# Shaping a nanobody against a GIY-YIG nuclease family protein

The target is a GIY-YIG nuclease family protein from Nitrosocosmicus, or possibly one domain of it. The binder, a 124-residue nanobody, sits at a site where the target's N-terminal strands meet a helix.

Target sequence: MAYKIILSSGKEIYLGLEKSVDRITIQNTLPLPPDIKIIYELSPNKSKFLNELKVHLMQMEVSTEIYPSFEKLESINLANFIYFDGFSRNKLIHEIHKLADATDLVFIMWKKFTESHLPSDGQKS

Starting nanobody, numbered sequentially: QVQLQESGGGLVQAGGSLRLSCAASGRISDIDAMGWFRQAPGKEREFVATVELDDNILVYADFVKGRFTLSRDNAKNMVYLQMNSLKPEDTAVYYCGAGDDFIIIDGDPESIYWGQGTQVTVSS

This is the structural model for those sequences.
Amino acid sequence: MAYKIILSSGKEIYLGLEKSVDRITIQNTLPLPPDIKIIYELSPNKSKFLNELKVHLMQMEVSTEIYPSFEKLESINLANFIYFDGFSRNKLIHEIHKLADATDLVFIMWKKFTESHLPSDGQKS
Amino acid sequence: QVQLQESGGGLVQAGGSLRLSCAASGRISDIDAMGWFRQAPGKEREFVATVELDDNILVYADFVKGRFTLSRDNAKNMVYLQMNSLKPEDTAVYYCGAGDDFIIIDGDPESIYWGQGTQVTVSS
């Protein structure tokens, strides 16, 4: 069973119920904006960017998957799991908000990555 | 005890709209979520949409696909389901439900407070 969750901020998160393994999956797939994708594909700093992103997400205890590959990054999937034996309403709500915060982190890091690759023409000119 | 009263069902043509209402009364502090389920003839009752009352988190079944909107009036303990772009497959008895943990995920019918149901019929 799949569900769409909408937070009061308007953010959308997806929830999957996997009853065969007594698990809840909370996830959000973030496609790279076209301008960021172009900068990423040409960047010599791909590894630095992805390693920093993964370290931050690991510290938040958020699982991350890269699609389709490191070299041709098109999307980033953020996910958390809750097994039924550890389920509570408070745990579910906490994990939903954690994934929303992780989404914000990804956008912040994309913005910073883009800015580090832009000429400083507005400042230098 | 919590009592739930539905209203707003009826007959509508495909593509039309209906707005369902559910009023809650009694021991409202005993519930953490309110929402809507539906049951078509010969089918099991299925989740449609719910709102978690403390953080105002909305949850929709995937089949809704933006056609239904759940809202609430906090002061009146009311929830509403605005149903747009109705299809014949939306024909069912719609039940208001209220409960605590797992209402939206595991939906044990005996652990949920139910309303009487309101019939929604969508003609082609």

At the outset, binder Leu58, Tyr60 and Asp62 form backbone hydrogen bonds with target Ile6, Lys4 and Ala2. Binder Asp32 and Glu52 form salt bridges with Arg89 on the target's helix, while CDR3 reaches a hydrophobic patch.

Every structure and every effect on binding here is a computed prediction, with nothing measured. Each round mutates the current lead, the best nanobody so far, and is judged against it.

## Round 1

Problem: Binder Asn56 grazes target Ile6 and Ser8, and Asp101 grazes target Arg89. Do p.Asn56His and p.Asp101Glu tend to improve or spoil binding?

Solution: They tend to spoil predicted binding, and the starting design stays. The variant cannot be placed reliably on the target. Both side chains grow, so crowding is possible, but the cause is unresolved.

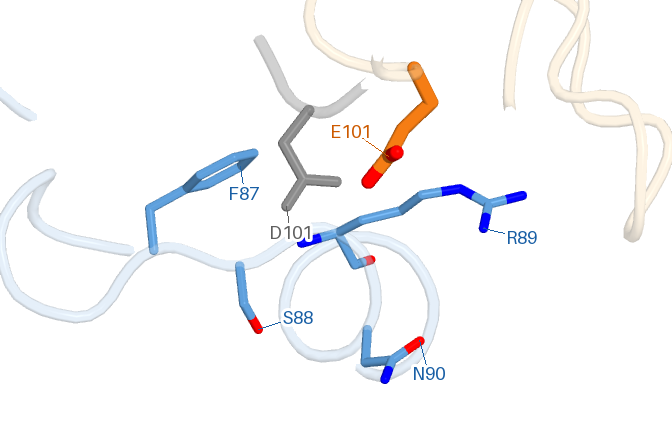
The p.Asp101Glu variant laid onto the earlier pose near target Phe87, Arg89 and Asn90, with the old side chain gray, the new one orange and target residues blue. In every panel, a dashed line is a polar contact in that particular model; some don't hold up in repeat predictions, and the text doesn't count them.

## Round 2

Problem: Binder Ile57 rests on target Leu7, Leu58 packs against and hydrogen-bonds to target Ile6, and Ile104 brushes target Tyr3. Do p.Ile57Val, p.Leu58Pro and p.Ile104Val compromise recognition?

Solution: Yes, predicted recognition is severely compromised, and all three are dropped. No dependable pose emerges. Proline lacks a backbone NH and could disrupt the strand pairing, though the two smaller valines may also contribute.

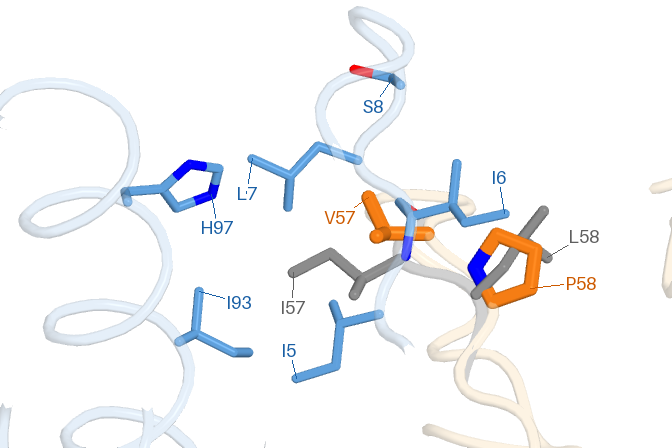
The variant's p.Ile57Val and p.Leu58Pro laid onto the earlier pose beside target Ile5, Ile6 and Leu7.

## Round 3

Problem: Binder Asp32, in CDR1, forms a salt bridge with target Arg89. What is the expected affinity change for p.Asp32Lys?

Solution: An increase is expected, and this becomes the current lead. Lys32 packs against Arg89 with no salt bridge. Trading opposite charges for like ones makes this surprising, and the contacts do not explain it. Perhaps the acidic residues nearby already satisfy the arginine.

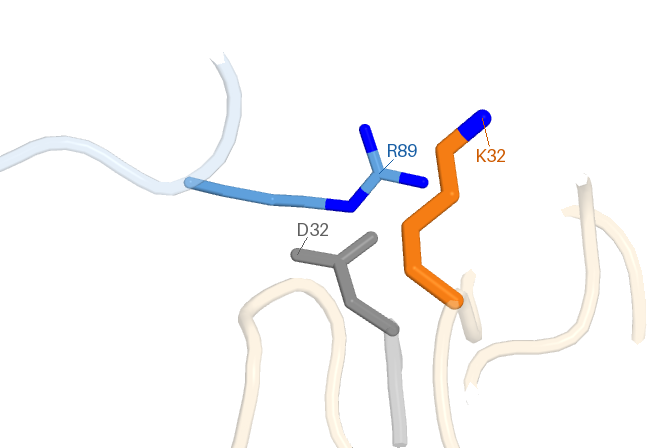
The p.Asp32Lys mutation beside target Arg89.

## Round 4

Problem: Binder Asp55 only skims target Ser8, Ile93 and His97, and Asn56 skims target Ile6, Leu7 and Ser8. Do p.Asp55Tyr and p.Asn56Asp give the target a stronger partner?

Solution: Yes, a stronger predicted partner, and both carry forward. Tyr55 packs on target Ile93 and His97, while Asp56 remains peripheral. An aromatic ring plausibly covers this helix surface better than a short acid, although neither mutation is tested alone.

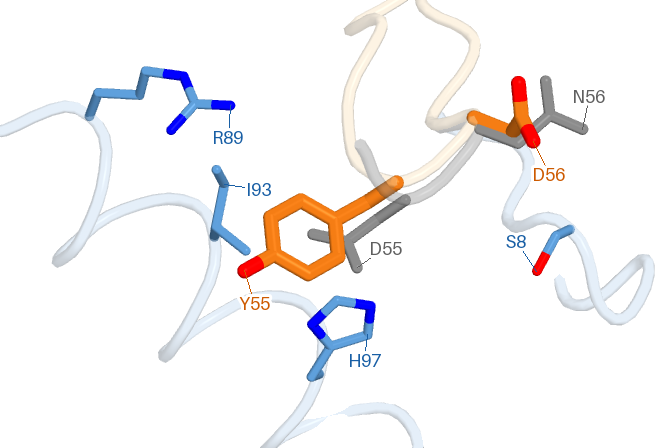
The p.Asp55Tyr and p.Asn56Asp mutations near target Ser8, Ile93 and His97.

## Round 5

Problem: Binder Ile105 lies against target Leu17, Ile24 and Phe87, while Ile103 and Gly107 make no lasting contact. Are p.Ile103Phe, p.Ile105Leu and p.Gly107Pro likely to make the binder stickier?

Solution: Yes, it is predicted to be stickier, and all three join the current lead. Leu105 sits against target Phe84 and Phe87; Phe103 and Pro107 stay off the target. Leucine may fit the aromatic pair better, or proline may steady CDR3, but the credit cannot be divided.

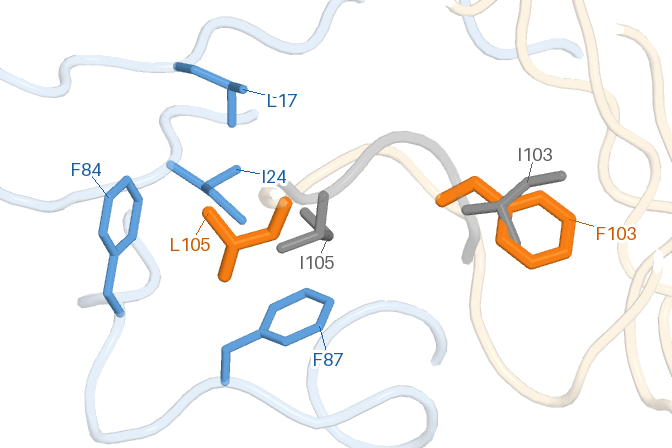
The p.Ile105Leu and p.Ile103Phe mutations with target Leu17, Ile24, Phe84 and Phe87.

## Round 6

Problem: In the current lead, binder Asp54 forms a salt bridge with target Arg89, and Asp106 with target Lys19. Do p.Asp54Tyr and p.Asp106Glu tend to help or harm binding?

Solution: They tend to harm predicted binding and are discarded. Tyr54 hardly reaches Arg89, Glu106 has no stable contact, and binder Ile57 leaves target Ile93. Losing both bridges is the likely cost. Glutamate keeps the charge, so side-chain length may matter at 106.

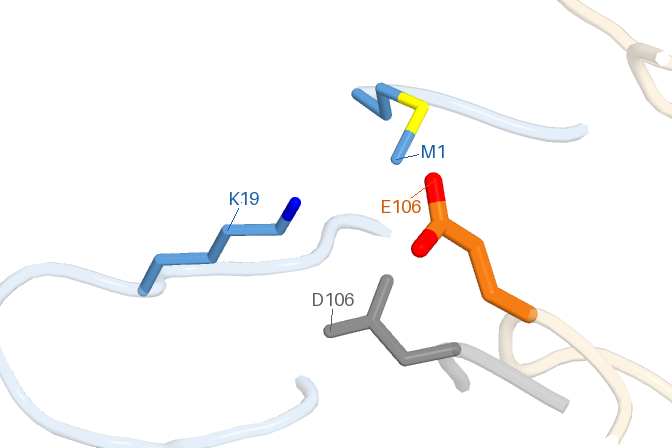
The p.Asp106Glu mutation near target Met1 and Lys19.

## Round 7

Problem: Binder Glu52 bridges to target Arg89 and packs on it and Ile93. Tyr55 covers target Ile93 and His97, and Ile104 meets target Tyr3 and Leu15. Do p.Glu52Asn, p.Tyr55Met and p.Ile104Ala compromise recognition?

Solution: Yes, modelled recognition suffers badly, so the current lead stands. Asn52 disengages, Met55 keeps only Ile93, and Ala104 merely grazes Tyr3. Binder Lys32 and Asp54 also lose Arg89. New contacts from binder Asp101 and Leu105 apparently cannot offset the lost charge pairing and hydrophobic cover.

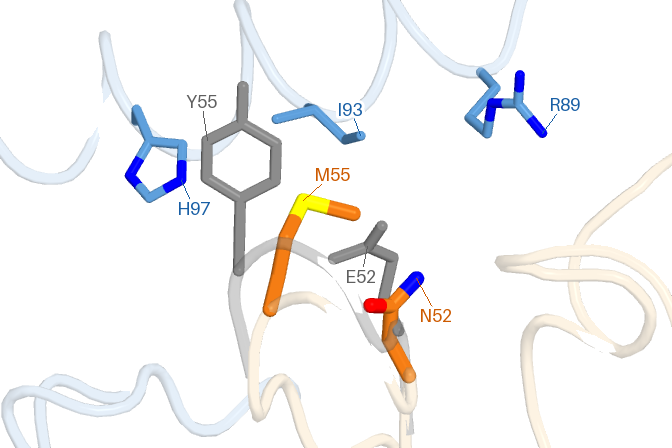
The p.Tyr55Met and p.Glu52Asn mutations with target Arg89, Ile93 and His97.

## Round 8

Problem: Binder Glu52 and Phe102 both touch target Arg89 and Ile93, and Phe102 also reaches target Leu92. What affinity change is expected from p.Glu52Val with p.Phe102Trp?

Solution: A predicted decrease, and neither is kept. Trp102 retains those contacts and adds target Ile96, but Val52 disengages. Arg89 loses binder Lys32 and Asp54, bridging instead to Asp100 and Asp101. Both replacements of Glu52 accompany this loss of Arg89's partners, suggesting it organizes them. Tryptophan's own effect remains unknown.

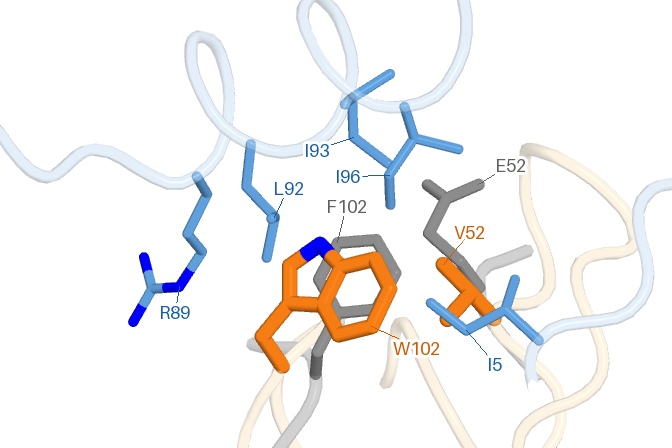
The p.Phe102Trp and p.Glu52Val mutations with target Arg89, Leu92, Ile93 and Ile96.

## Round 9

Problem: Binder Phe102 lies on target Arg89, Leu92 and Ile93, and Leu105 on target Phe84 and Phe87. Do p.Phe102Gly and p.Leu105Ile make a stronger partner?

Solution: No, a weaker one is predicted, and the current lead stays. Gly102 scarcely touches Arg89, and binder Phe103 takes over on target Leu92, Ile93 and Ile96. Ile105 shifts to target Tyr3, while binder Ile104 loses Tyr3 and Leu15. CDR3 seems to rearrange to fill the vacancy, sacrificing other packing.

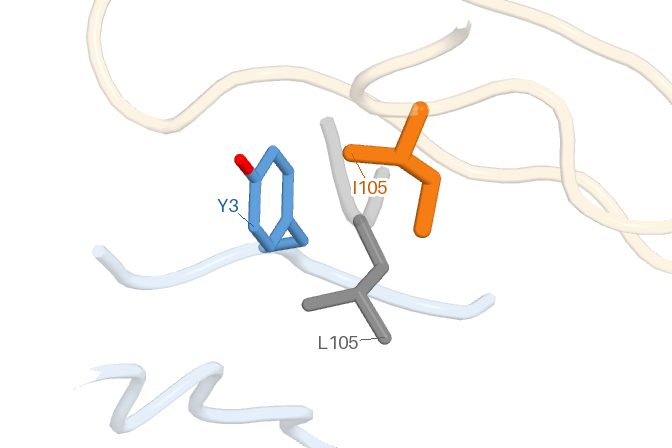
The p.Leu105Ile mutation near target Tyr3, with the old binder laid onto the new pose.

## Round 10

Problem: Binder Phe102 again starts on the target's helix and Leu105 on its phenylalanine pair, while Asp108 has no lasting contact. Are p.Phe102Gly, p.Leu105Ile and p.Asp108Arg likely to make the binder stickier?

Solution: No, it is predicted to be much less sticky, and the set is dropped. CDR3 rearranges as in round 9, and binder Ile57 loses target Ile93. The steeper decline points to Arg108, the only difference between these variants. It makes no stable contact, so any harm is presumably indirect.

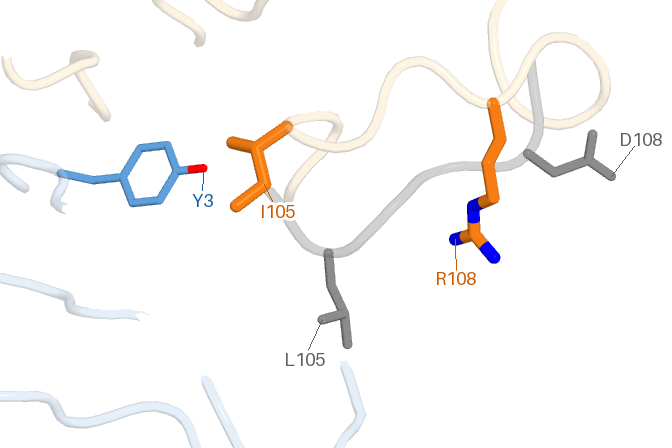
The p.Leu105Ile and p.Asp108Arg mutations with target Tyr3, the old binder laid onto the new pose.

## Round 11

Problem: Binder Ile28 stays off the target, Lys32 leans on target Arg89, and Phe102 covers target Arg89, Leu92 and Ile93. Do p.Ile28Thr, p.Lys32Asp and p.Phe102Gly tend to improve or spoil binding?

Solution: They spoil predicted binding markedly and are set aside. Thr28 remains uninvolved and Asp32 regains its salt bridge, but Gly102 only brushes Arg89. Binder Ile104 loses target Tyr3 and Leu15, and Leu105 loses target Phe84. Removing the ring probably unsettles CDR3, and round 3 already favors lysine over aspartate at 32.

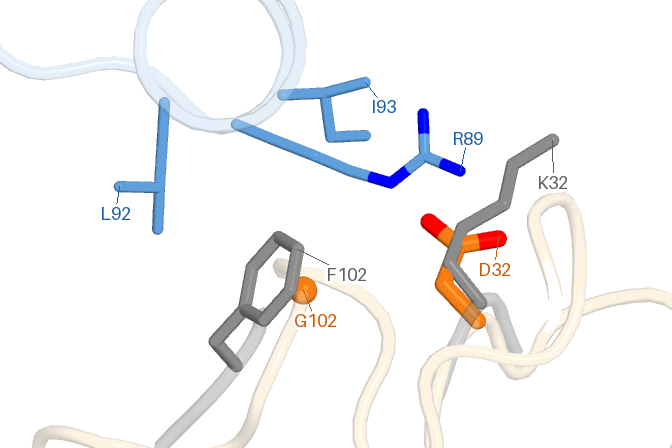
The p.Phe102Gly and p.Lys32Asp mutations with target Arg89, Leu92 and Ile93.

## Round 12

Problem: From the same starting contacts, with binder Ile28 free and Lys32 and Phe102 on the target's helix, do p.Ile28Thr, p.Lys32Asn and p.Phe102Val compromise recognition?

Solution: Yes, computed recognition is compromised, leaving the current lead in place. Thr28 stays clear and Asn32 still packs on target Arg89, but Val102 makes no sustained contact. Valine is probably too short to replace the ring, though the other mutations may share the cost.

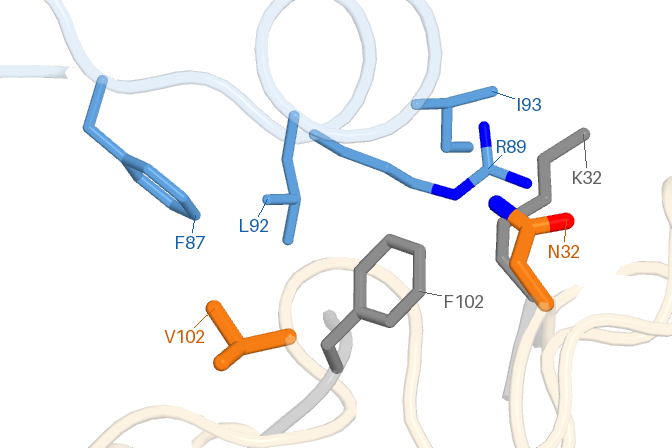
The p.Phe102Val and p.Lys32Asn mutations with target Phe87, Arg89, Leu92 and Ile93.

## Round 13

Problem: Binder Val59 nestles against target Tyr3 and Ile5, and Ile104 against target Tyr3 and Leu15. What is the expected affinity change for p.Val59Tyr with p.Ile104Glu?

Solution: A large predicted decrease, so neither carries forward. Tyr59 trades target Tyr3 for Ile96, and Glu104 loses Leu15. Binder Leu105 leaves target Phe84, and Asp106 loses its bridge to target Lys19. Added bulk at 59 and a charge on a hydrophobic surface could each displace CDR3.

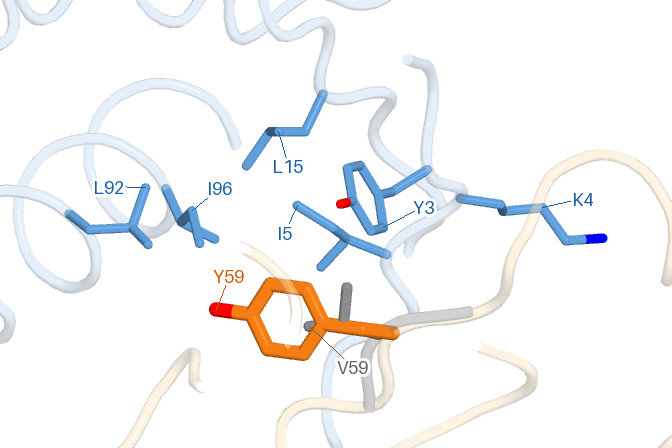
The p.Val59Tyr mutation among target Tyr3, Ile5, Leu15 and Ile96.

## Round 14

Problem: Binder Ile57 spans target Leu7 and Ile93, while Asp101 grazes target Phe87. Do p.Ile57Ser and p.Asp101Asn give the target a stronger partner?

Solution: No, a far weaker one is predicted, and both are dropped. Asn101 packs on target Arg89, but Ser57 only skims the target's strand. Binder Glu52, Leu58 and Ile104 lose their packing on target Ile93, Ile6 and Leu15, respectively. Small, polar serine likely leaves the space between strand and helix underfilled.

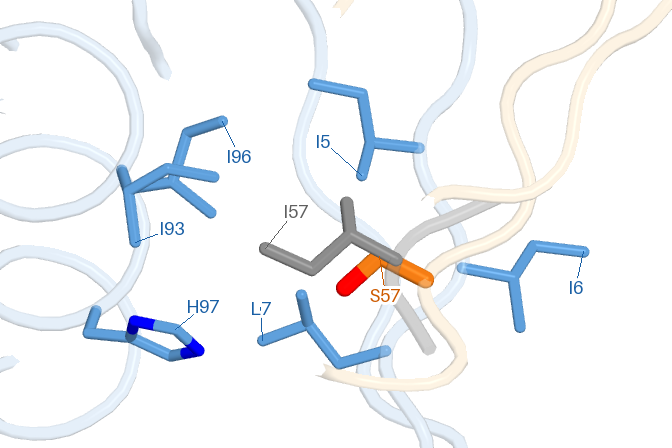
The p.Ile57Ser mutation near target Ile5, Leu7, Ile93 and Ile96.

## Round 15

Problem: Binder Phe102 packs on target Arg89, Leu92 and Ile93. Is p.Phe102Pro likely to make the binder stickier?

Solution: No, the prediction is much less sticky, and the current lead holds. Pro102 keeps Arg89 and Ile93, while binder Phe103 moves onto target Leu92, Ile93 and Ile96. Arg89 loses its contact with binder Lys32 and its bridges to Glu52 and Asp54. This single mutation suggests that Phe102 supports the surrounding charge network, though proline's rigid backbone may also matter.

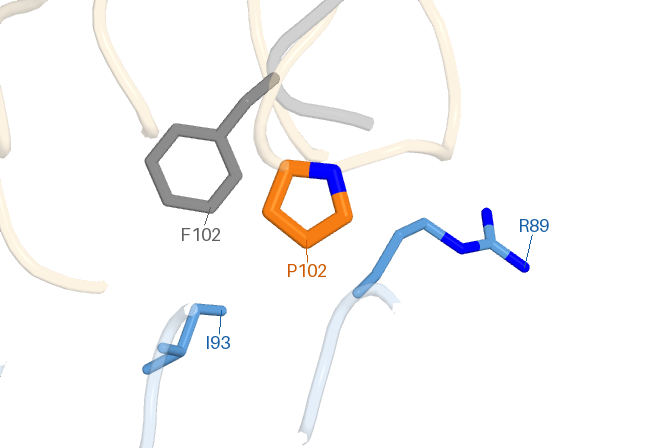
The p.Phe102Pro mutation beside target Arg89 and Ile93, with the old binder laid onto the new pose.

## What this target wants

The best design comes from round 5 and carries p.Asp32Lys, p.Asp55Tyr, p.Asn56Asp, p.Ile103Phe, p.Ile105Leu and p.Gly107Pro. It is predicted to bind far better than the start, with a confidently modelled interface.

Final nanobody: QVQLQESGGGLVQAGGSLRLSCAASGRISDIKAMGWFRQAPGKEREFVATVELDYDILVYADFVKGRFTLSRDNAKNMVYLQMNSLKPEDTAVYYCGAGDDFFILDPDPESIYWGQGTQVTVSS

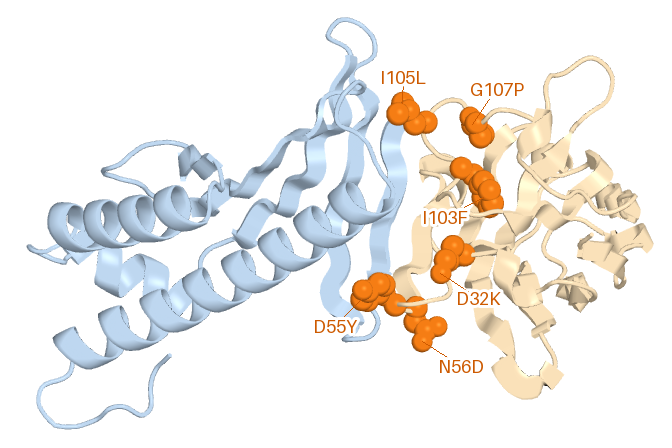
The final complex, with the target pale blue, the binder pale orange and side chains that differ from the start as orange spheres.

Along the target's first strand, the predictions favor intact backbone pairing through binder Leu58, Tyr60 and Asp62, with Phe47 and a compact Val59 against target Tyr3. On the helix, they favor acidic Glu52 and Asp54 around target Arg89, lysine at 32, aromatic side chains at 55 and 102, and a hydrophobic Ile57 linking strand to helix. In the rest of CDR3, they favor Ile104 on target Tyr3 and Leu15, Leu105 on target Phe84 and Phe87, and a short acid at 106 for target Lys19.

The predictions disfavor proline at 58 or 102, shrinking 57, 102 or 104, charging 104, neutralizing 52 or 54, and arginine at 108. Most of these warnings come from combined mutations; those against Pro102 and Arg108 rest on the cleanest comparisons.